User: My starting design is a 71-residue minibinder against the FKBP-type PPIase domain of trigger factor from Pseudoalteromonas atlantica.

Target: DDRVTVDFVGTIDGEEFEGGKAENFELEMGKDRMIPGFEKPIVGAKAGEEVVADVTFPEDYHAEALKGKEAQFKITVNKVEGLSLP

Starting design: SEEKEMLEENVDREVEKAVEKMRREGNTDKEDLVARVRRRIKVLLQVIYPYISEQLFNEIVEYAMRRARQQ

Folding the sequences together gives this model.
Amino acid sequence: DDRVTVDFVGTIDGEEFEGGKAENFELEMGKDRMIPGFEKPIVGAKAGEEVVADVTFPEDYHAEALKGKEAQFKITVNKVEGLSLP
Amino acid sequence: SEEKEMLEENVDREVEKAVEKMRREGNTDKEDLVARVRRRIKVLLQVIYPYISEQLFNEIVEYAMRRARQQ
């Protein structure tokens, strides 16, 4: 499982929302803990690449403001680390 | 656990950012720092880690508040 350091900016209908932006945030890939669709475009990306994740928050999401919303995350991959592979 | 340690490392960076921002504002209110860090971490986890267990969520938020108080 790779550890990836990213910047991300999420928007709903073109507007940023609270909690949807972070810089130099570390993620562990392959644990399936993140919102569905977020992790997929990061797989195979190299440091310096910018990818886009289109996600839909489930209708039963605990954050009321996000339930059923479609978000686009613009993700910049800053660093890729592997346990045994770069 | 490794996941908890990674999240704590993320919290440390978030606390550092909050401290620097408040320093630039000339704001030395420790309770304000703690409140900002608490809200930031809670909202961030709610967006990115919707399936985090309640136990781990609470542990990470409590860690964040402790780190903020230590500043």

How does it sit on the target?

Reply: All structures here, and all verdicts on binding, are computed rather than measured. The binder's first helix lies along the target strand around E23 to E28. Its second helix passes the target loop holding E18 and G19, then sets V47 and I48 among the target's F8, F17, M34, F38, F57 and F73. The binder loop that follows, Y49 to Y51, rests on the target's R33 to P36. This design is the first reference, and any variant that beats the reference replaces it.

User: Binder L44, in the second helix, only grazes target F8, G19, K21, A22 and F25. Does L44I sacrifice binding strength?

Reply: No, predicted strength is preserved, and the reference stays. I44 rests against target F25, and one branched hydrophobic side chain seems able to stand in for the other.

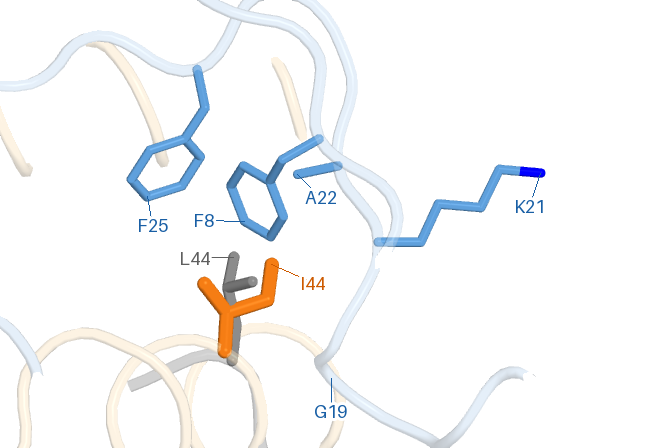
L44I beside target F8 and F25, with the old side chain gray, the new one orange and target residues blue. Dashes in these pictures mark polar contacts in a single prediction; some don't hold up in repeat predictions, and the text doesn't count them.

User: Binder M6 lies against target R3 and E26 to E28. Binder Q46 contacts target Y61 and H62, and binder Y51 touches target P36. Could M6E, Q46M and Y51L cost the binder some of its grip?

Reply: Yes, the modelled grip loosens greatly. The pose shifts, with E6 pairing with target R33, M46 reaching target F17 and G19, and L51 meeting target P58. Putting a charge where methionine covered the strand may be costly, but this trial cannot separate the substitutions.

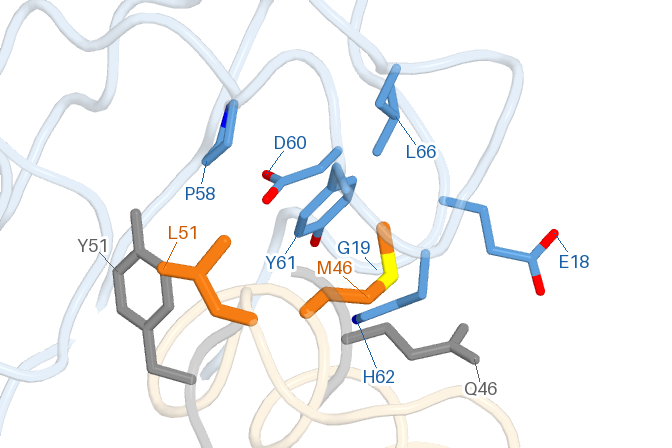
Q46M and Y51L near target G19, P58, Y61 and H62.

User: Binder R39 forms a salt bridge with target E18. Binder I48 nestles against target F8, M34 and F38 and bonds backbone to backbone with target I35. Is the R39Q, I48V variant worth synthesizing for tighter binding?

Reply: No, it is predicted to bind worse. Q39 keeps a hydrogen bond to target E18, while V48 loses target F38 and the I35 bond. Both the missing charge and the shorter hydrophobic side chain could contribute.

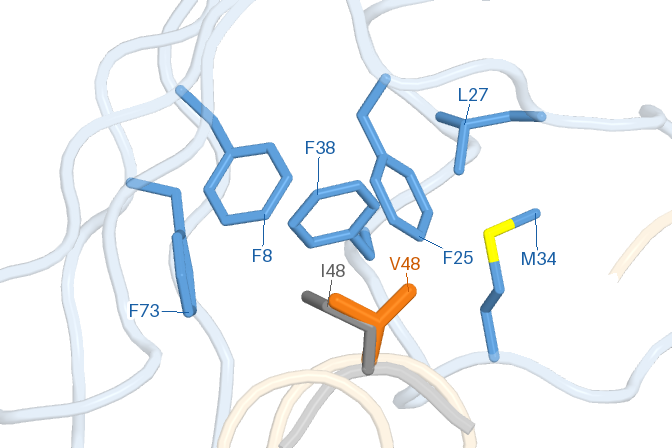
I48V among target F8, M34, F38 and F73.

User: Binder V47 touches target F17, G19, F57 and F73, and its backbone bonds to target Y61. Binder P50 sits on target M34, I35 and Y61. True or false: V47G with P50W would cost some binding.

Reply: True, much of the predicted binding is lost. No reliable placement emerges, so there are no new contacts to interpret. Glycine may destabilize the helix, and tryptophan may be too large for the proline's place.

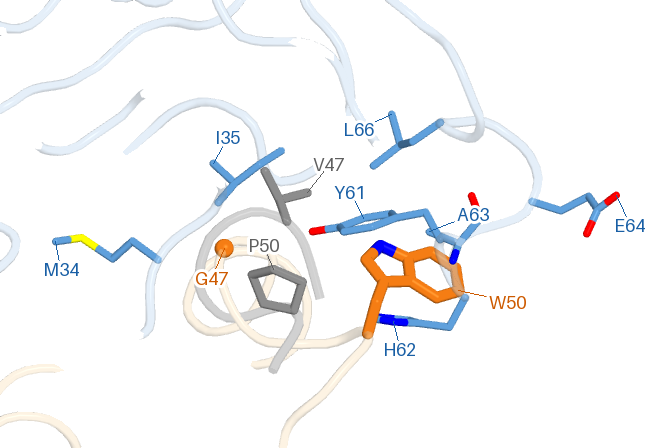
V47G and P50W laid onto the reference pose, near target M34, I35 and Y61.

User: Binder K17, in the first helix, hydrogen-bonds to the backbone of target E23. Does the K17Y variant lose affinity?

Reply: Yes, computed affinity is lost. Y17 leans on target N24, the pose shifts, and the salt bridges to target R3 and R33 disappear. The lysine's bond probably helps hold the helix in register with the strand.

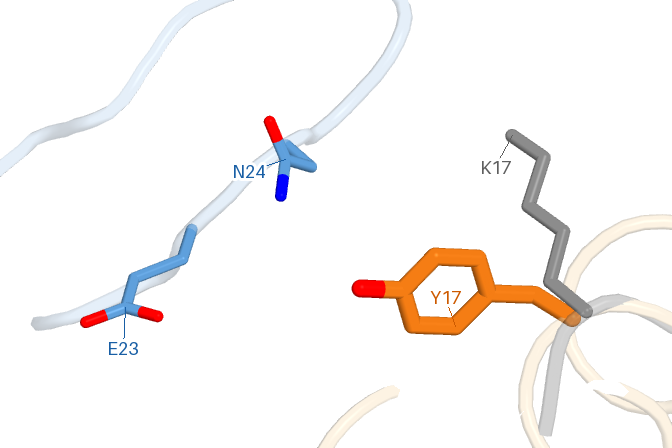
K17Y near target E23 and N24, with the old binder laid onto the new pose.

User: Binder V43 touches target E18 and G19, and binder V47 sits among the target's phenylalanines. Can the V43T, V47A variant out-bind the reference?

Reply: No, the prediction is a tie. T43 keeps target E18, and A47 keeps only target G19. Binder I48 now reaches target F73, which may offset the aromatic contacts that alanine gives up.

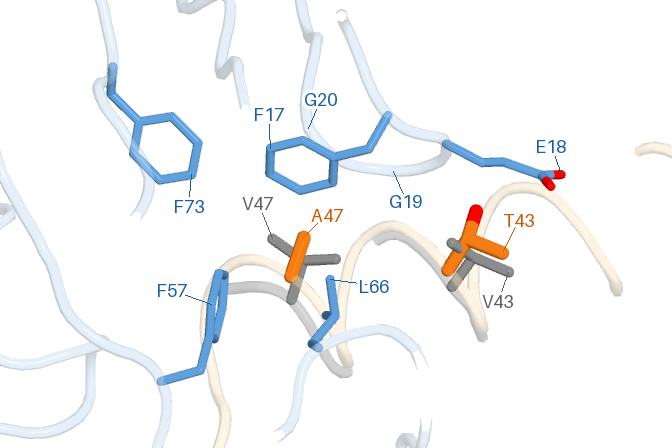
V43T and V47A near target F17, E18, G19 and F73.

User: Binder E9 pairs with target R3 but lies near the like-charged target E26. Binder N10 touches target F25 and bonds to the E26 backbone, while binder R13 pairs with target E26 and bonds to the N24 backbone. Do E9N, N10R and R13A sacrifice binding strength?

Reply: Yes, predicted strength drops. R10 retains the backbone bond, but N9 and A13 make no lasting contact and the pose shifts. Thinning the polar network along the strand is a plausible cause.

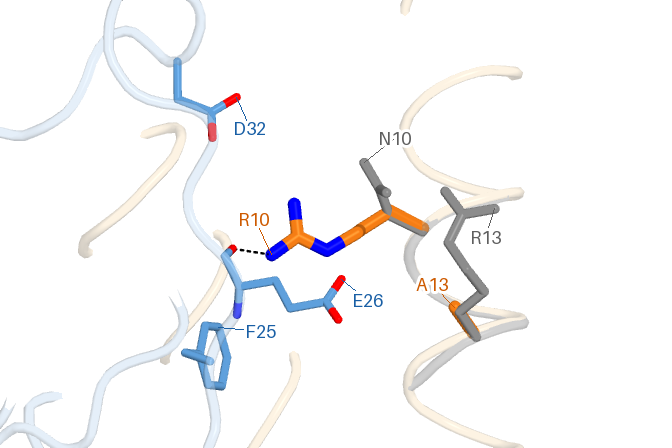
N10R and R13A near target F25, E26 and D32, with the old binder laid onto the new pose.

User: Binder Y49 lies against target F25, R33 and M34, and binder E9 has its bridge to target R3. Could E9H with Y49D cost some grip?

Reply: Yes, the grip is expected to loosen. H9 only brushes target E26 and D49 hardly reaches target R33, while binder I48 loses target F38 and its I35 bond. The tyrosine ring may help seat its neighbours, though its share is not isolated.

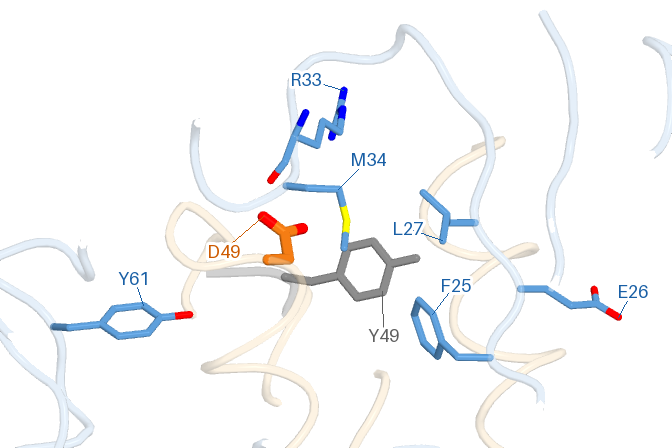
Y49D near target F25, R33 and M34.

User: Binder N10 and R13 hold the target strand from N24 to E26, and binder V43 touches target E18 and G19. Is the N10L, R13N, V43N variant worth making for tighter binding?

Reply: No, it is predicted to bind far worse. N43 gains a hydrogen bond to target E18, but L10 keeps only target F25 and N13 merely skims target N24. Losing the backbone bonds and the salt bridge to target E26 likely outweighs that gain.

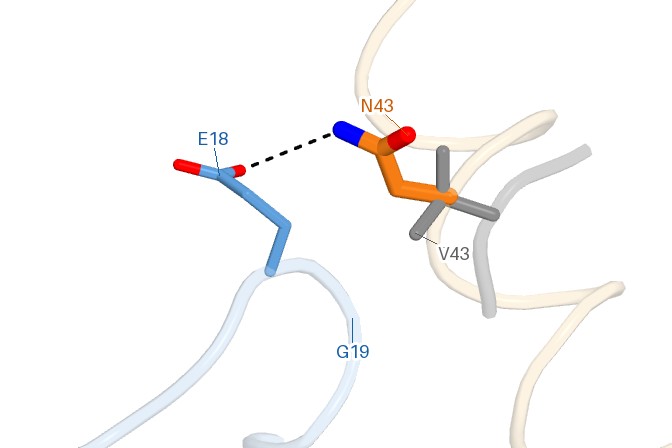
V43N beside target E18 and G19.

User: Binder E9 sits by target R3 and E26, and binder V43 by target E18 and G19. True or false: E9R with V43S would cost some binding.

Reply: False; it gains predicted binding and becomes the reference. R9 forms a salt bridge with target E26, despite lying near the positive target R3, and S43 keeps target E18. Binder I48 adds target F73, and binder Y51 adds packing and a backbone bond with target R33. Pairing with the target's glutamate may be the better use of position 9, but either substitution could contribute.

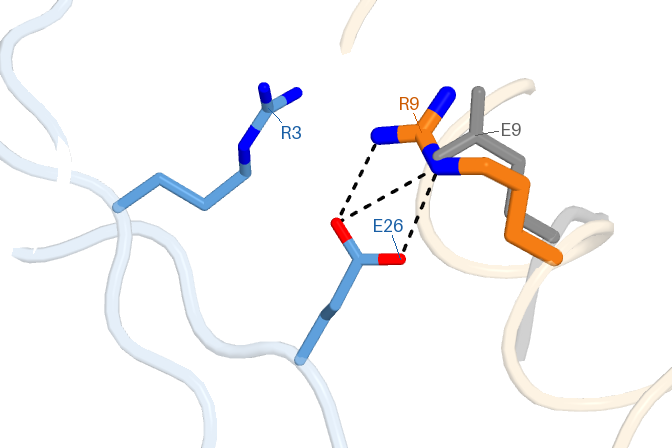
E9R with target R3 and E26.

User: In this reference, binder L44 rests on target G19. Does the L44Q variant lose affinity?

Reply: Yes, modelled affinity falls. Q44 lies against target F25, and binder Y51 and I52 lose hold of target R33. A polar amide probably suits this aromatic surface less well than leucine or isoleucine does.

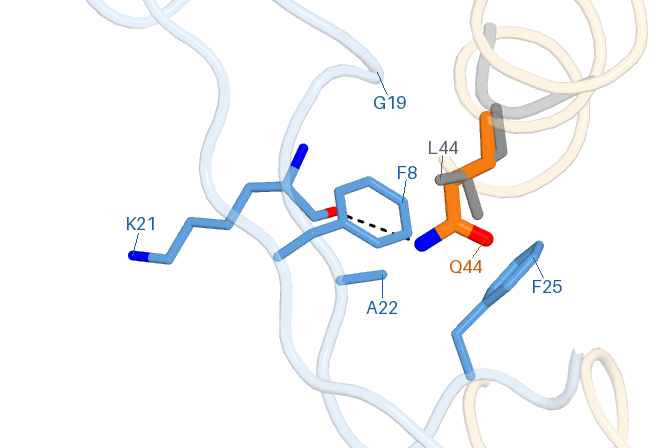
L44Q near target F8, G19 and F25.

User: Binder R40 bonds to the backbone of target K21, binder I41 has no stable target contact, and binder Y51 lies on target R33 and P36. Can the R40A, I41L, Y51G variant out-bind the reference?

Reply: No, it is predicted to fall short. Neither A40 nor L41 engages the target steadily, and G51 keeps only the backbone bond to target R33. Removing a hydrogen-bond donor and an aromatic ring could each play a part.

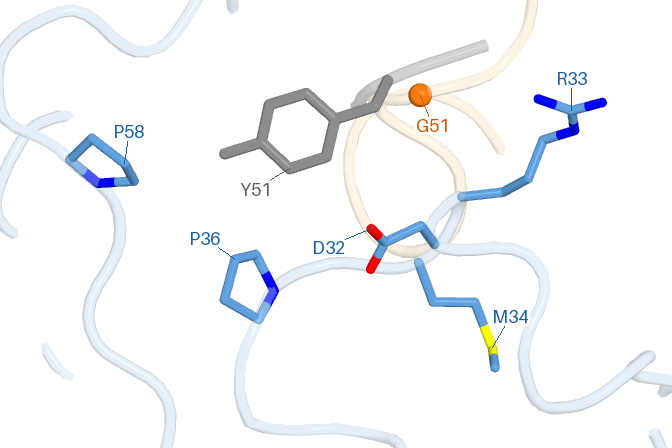
Y51G near target R33, P36 and P58.

User: Binder E2 is close to the like-charged target E28, binder E3 pairs with target R33, and binder S43 touches target E18. Do E2Y, E3R and S43Y sacrifice binding strength?

Reply: No, computed strength improves, and all three enter the reference. Y2 settles against target E28 and K31, the binder's R3 forms a salt bridge with target D32, and Y43 rests on target E18. Taking negative charge away from this acidic patch plausibly helps, although no single substitution can be credited.

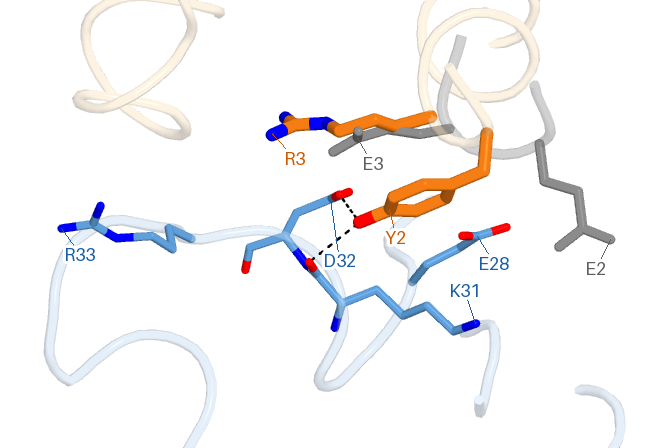
E2Y and E3R near target E28, K31, D32 and R33.

User: Binder Y2 now covers target E28 and K31, while binder V47 and I48 occupy the target's phenylalanine cluster. Could Y2S, V47I and I48M cost some grip?

Reply: Yes, the predicted grip loosens. S2 makes no lasting contact, I47 trades target F73 for L66, and M48 adds target F73. The cluster stays occupied, so the cause may be the missing tyrosine or a poorer fit that the contacts do not reveal.

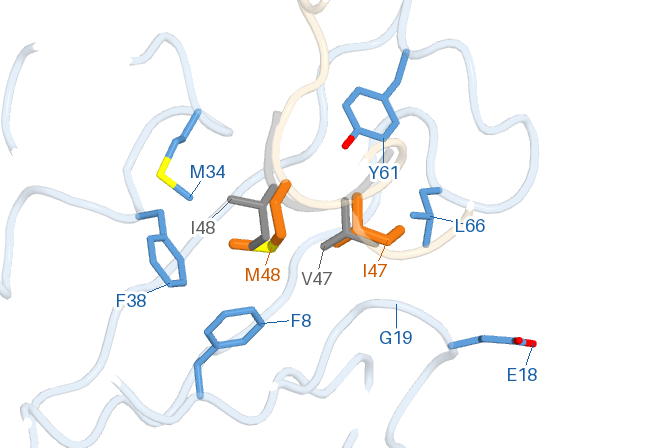
V47I and I48M among target F8, M34, F38, Y61 and L66.

User: Binder R9 pairs with target E26, binder E14 just brushes target E23, and binder L44 now touches target F8 and F25. Is the R9N, E14W, L44V variant worth synthesizing for tighter binding?

Reply: No, it is expected to bind much worse. W14 and V44 both meet target F25, but N9 loses the salt bridge, and binder K17 and R40 lose their bonds to the target backbone. The bulky tryptophan may disturb these polar anchors, though that is not tested alone.

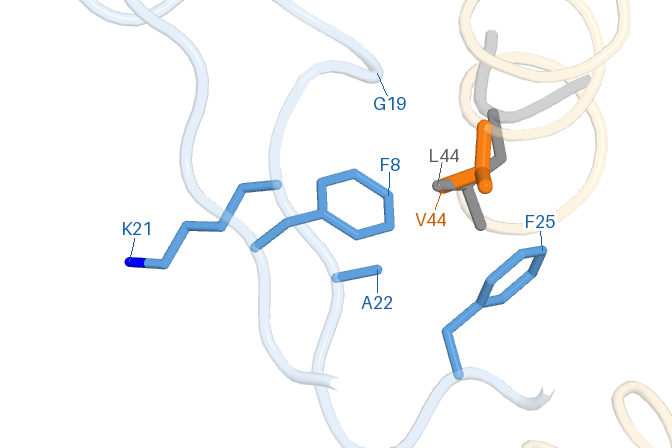
L44V near target F8, K21 and F25.

User: Binder N10 holds target F25 and E26, and binder I48 contacts target F8, M34, I35 and F38. True or false: N10H with I48F would cost some binding.

Reply: True, and the computed loss is large. The binder has no dependable pose, so any explanation is tentative. Rigid rings may fit poorly at one or both of these closely packed sites.

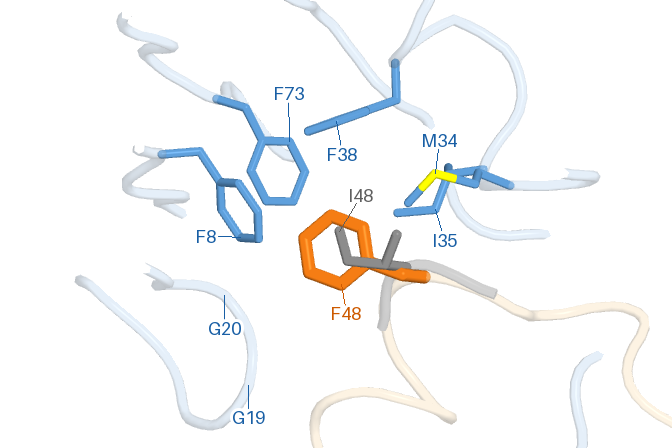
I48F near target F8, M34, F38 and F73.

User: Binder R40 donates a hydrogen bond to the backbone of target K21. Does the R40K variant lose affinity?

Reply: No, predicted affinity is preserved, and the reference keeps arginine. K40 makes the same bond, suggesting that either long, positive side chain can serve.

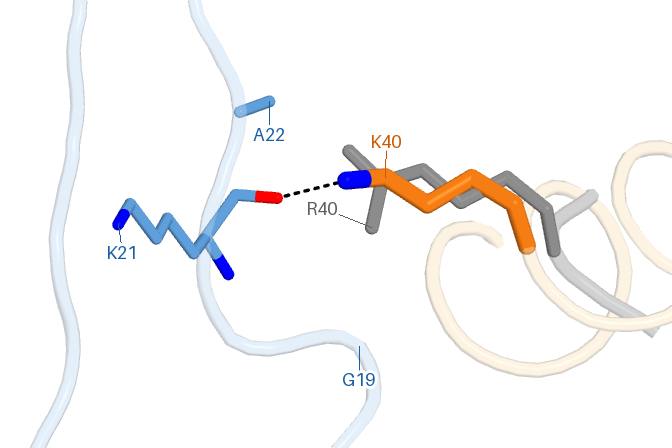
R40K beside target G19, K21 and A22.

User: The binder's R3 lies against target D32 and forms a salt bridge with it. Can the R3F variant out-bind the reference?

Reply: Yes, it is predicted to, and it becomes the reference. F3 rests against target R33, and binder Y49 moves from target D32 to R33. An aromatic ring can lie favorably along an arginine, whereas a second arginine brings like charge close, which may explain why the salt bridge is dispensable.

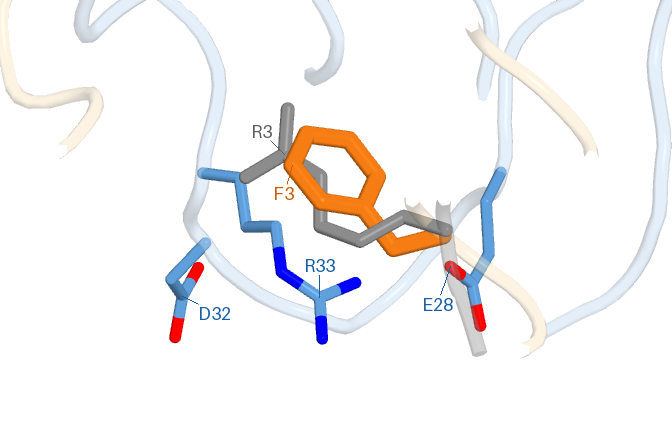
Binder R3F near target E28, D32 and R33.

User: Binder Y43 touches target E18, the backbone of binder Q46 bonds to target Y61, and binder Y51 lies on target P36 and P58. Do Y43N, Q46T and Y51F sacrifice binding strength?

Reply: Yes, a great deal of modelled strength is sacrificed. The binder adopts a different pose, with N43 disengaged, T46 on target A63, and F51 among target F8, F25, M34 and F73. Without its hydroxyl, the ring may favor that hydrophobic site at the expense of the original arrangement, but the other substitutions could also drive the change.

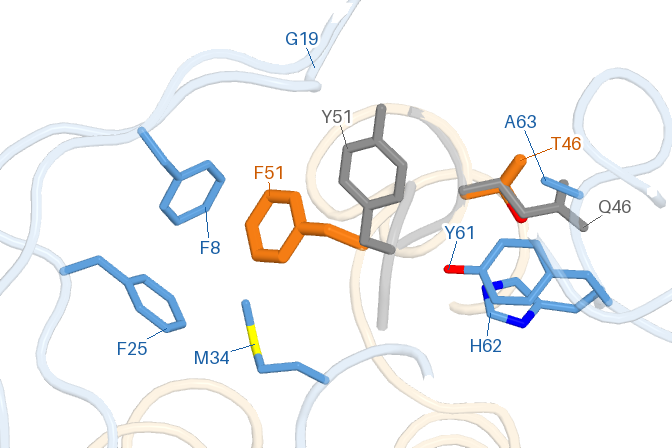
Q46T and Y51F near target F8, F25, M34 and A63, with the old binder laid onto the new pose.

User: Which design comes out best overall?

Reply: The one carrying E2Y, E3F, E9R and V43Y relative to the start. Its predicted binding is far better than the starting design's, and its interface is modelled with confidence.

Final design: SYFKEMLERNVDREVEKAVEKMRREGNTDKEDLVARVRRRIKYLLQVIYPYISEQLFNEIVEYAMRRARQQ

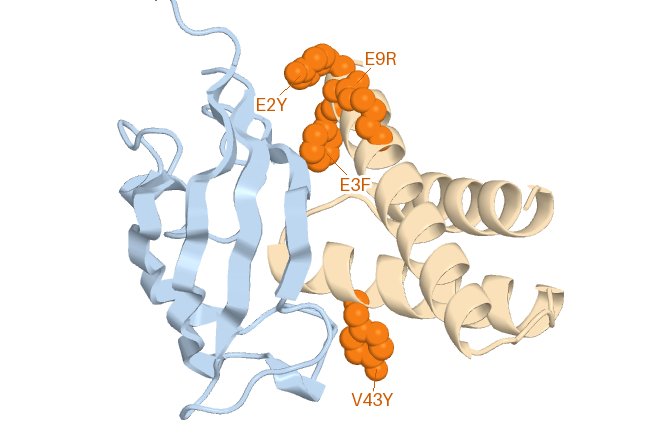
The whole final complex, with the target pale blue, the binder pale orange and side chains that differ from the start as orange spheres.

User: What does this target want from a binder?

Reply: The predictions favor a hydrophobic centre, with binder I48 in the target's phenylalanine cluster, leucine or isoleucine at 44, and Y49, P50 and Y51 covering the adjoining target loops. Binder position 47 suits valine, though alanine is tolerated alongside V43T. Position 43 seems permissive, since both serine and tyrosine appear in improved variants.

Along the target strand, they favor hydrogen bonds to the backbone from binder N10, K17 and arginine or lysine at 40, with binder R9 and R13 pairing with target E26. At the binder's N-terminus they favor aromatics, with Y2 against target E28 and, on the cleanest evidence, F3 against target R33.

They disfavor glutamine at binder position 44 and tyrosine at 17. With less certainty, because the substitutions come in groups, they also argue against acidic residues at 6 or 49, replacing N10 or I48, stripping the side chains at 13, 40 or 51, and combining glycine at 47 with tryptophan at 50.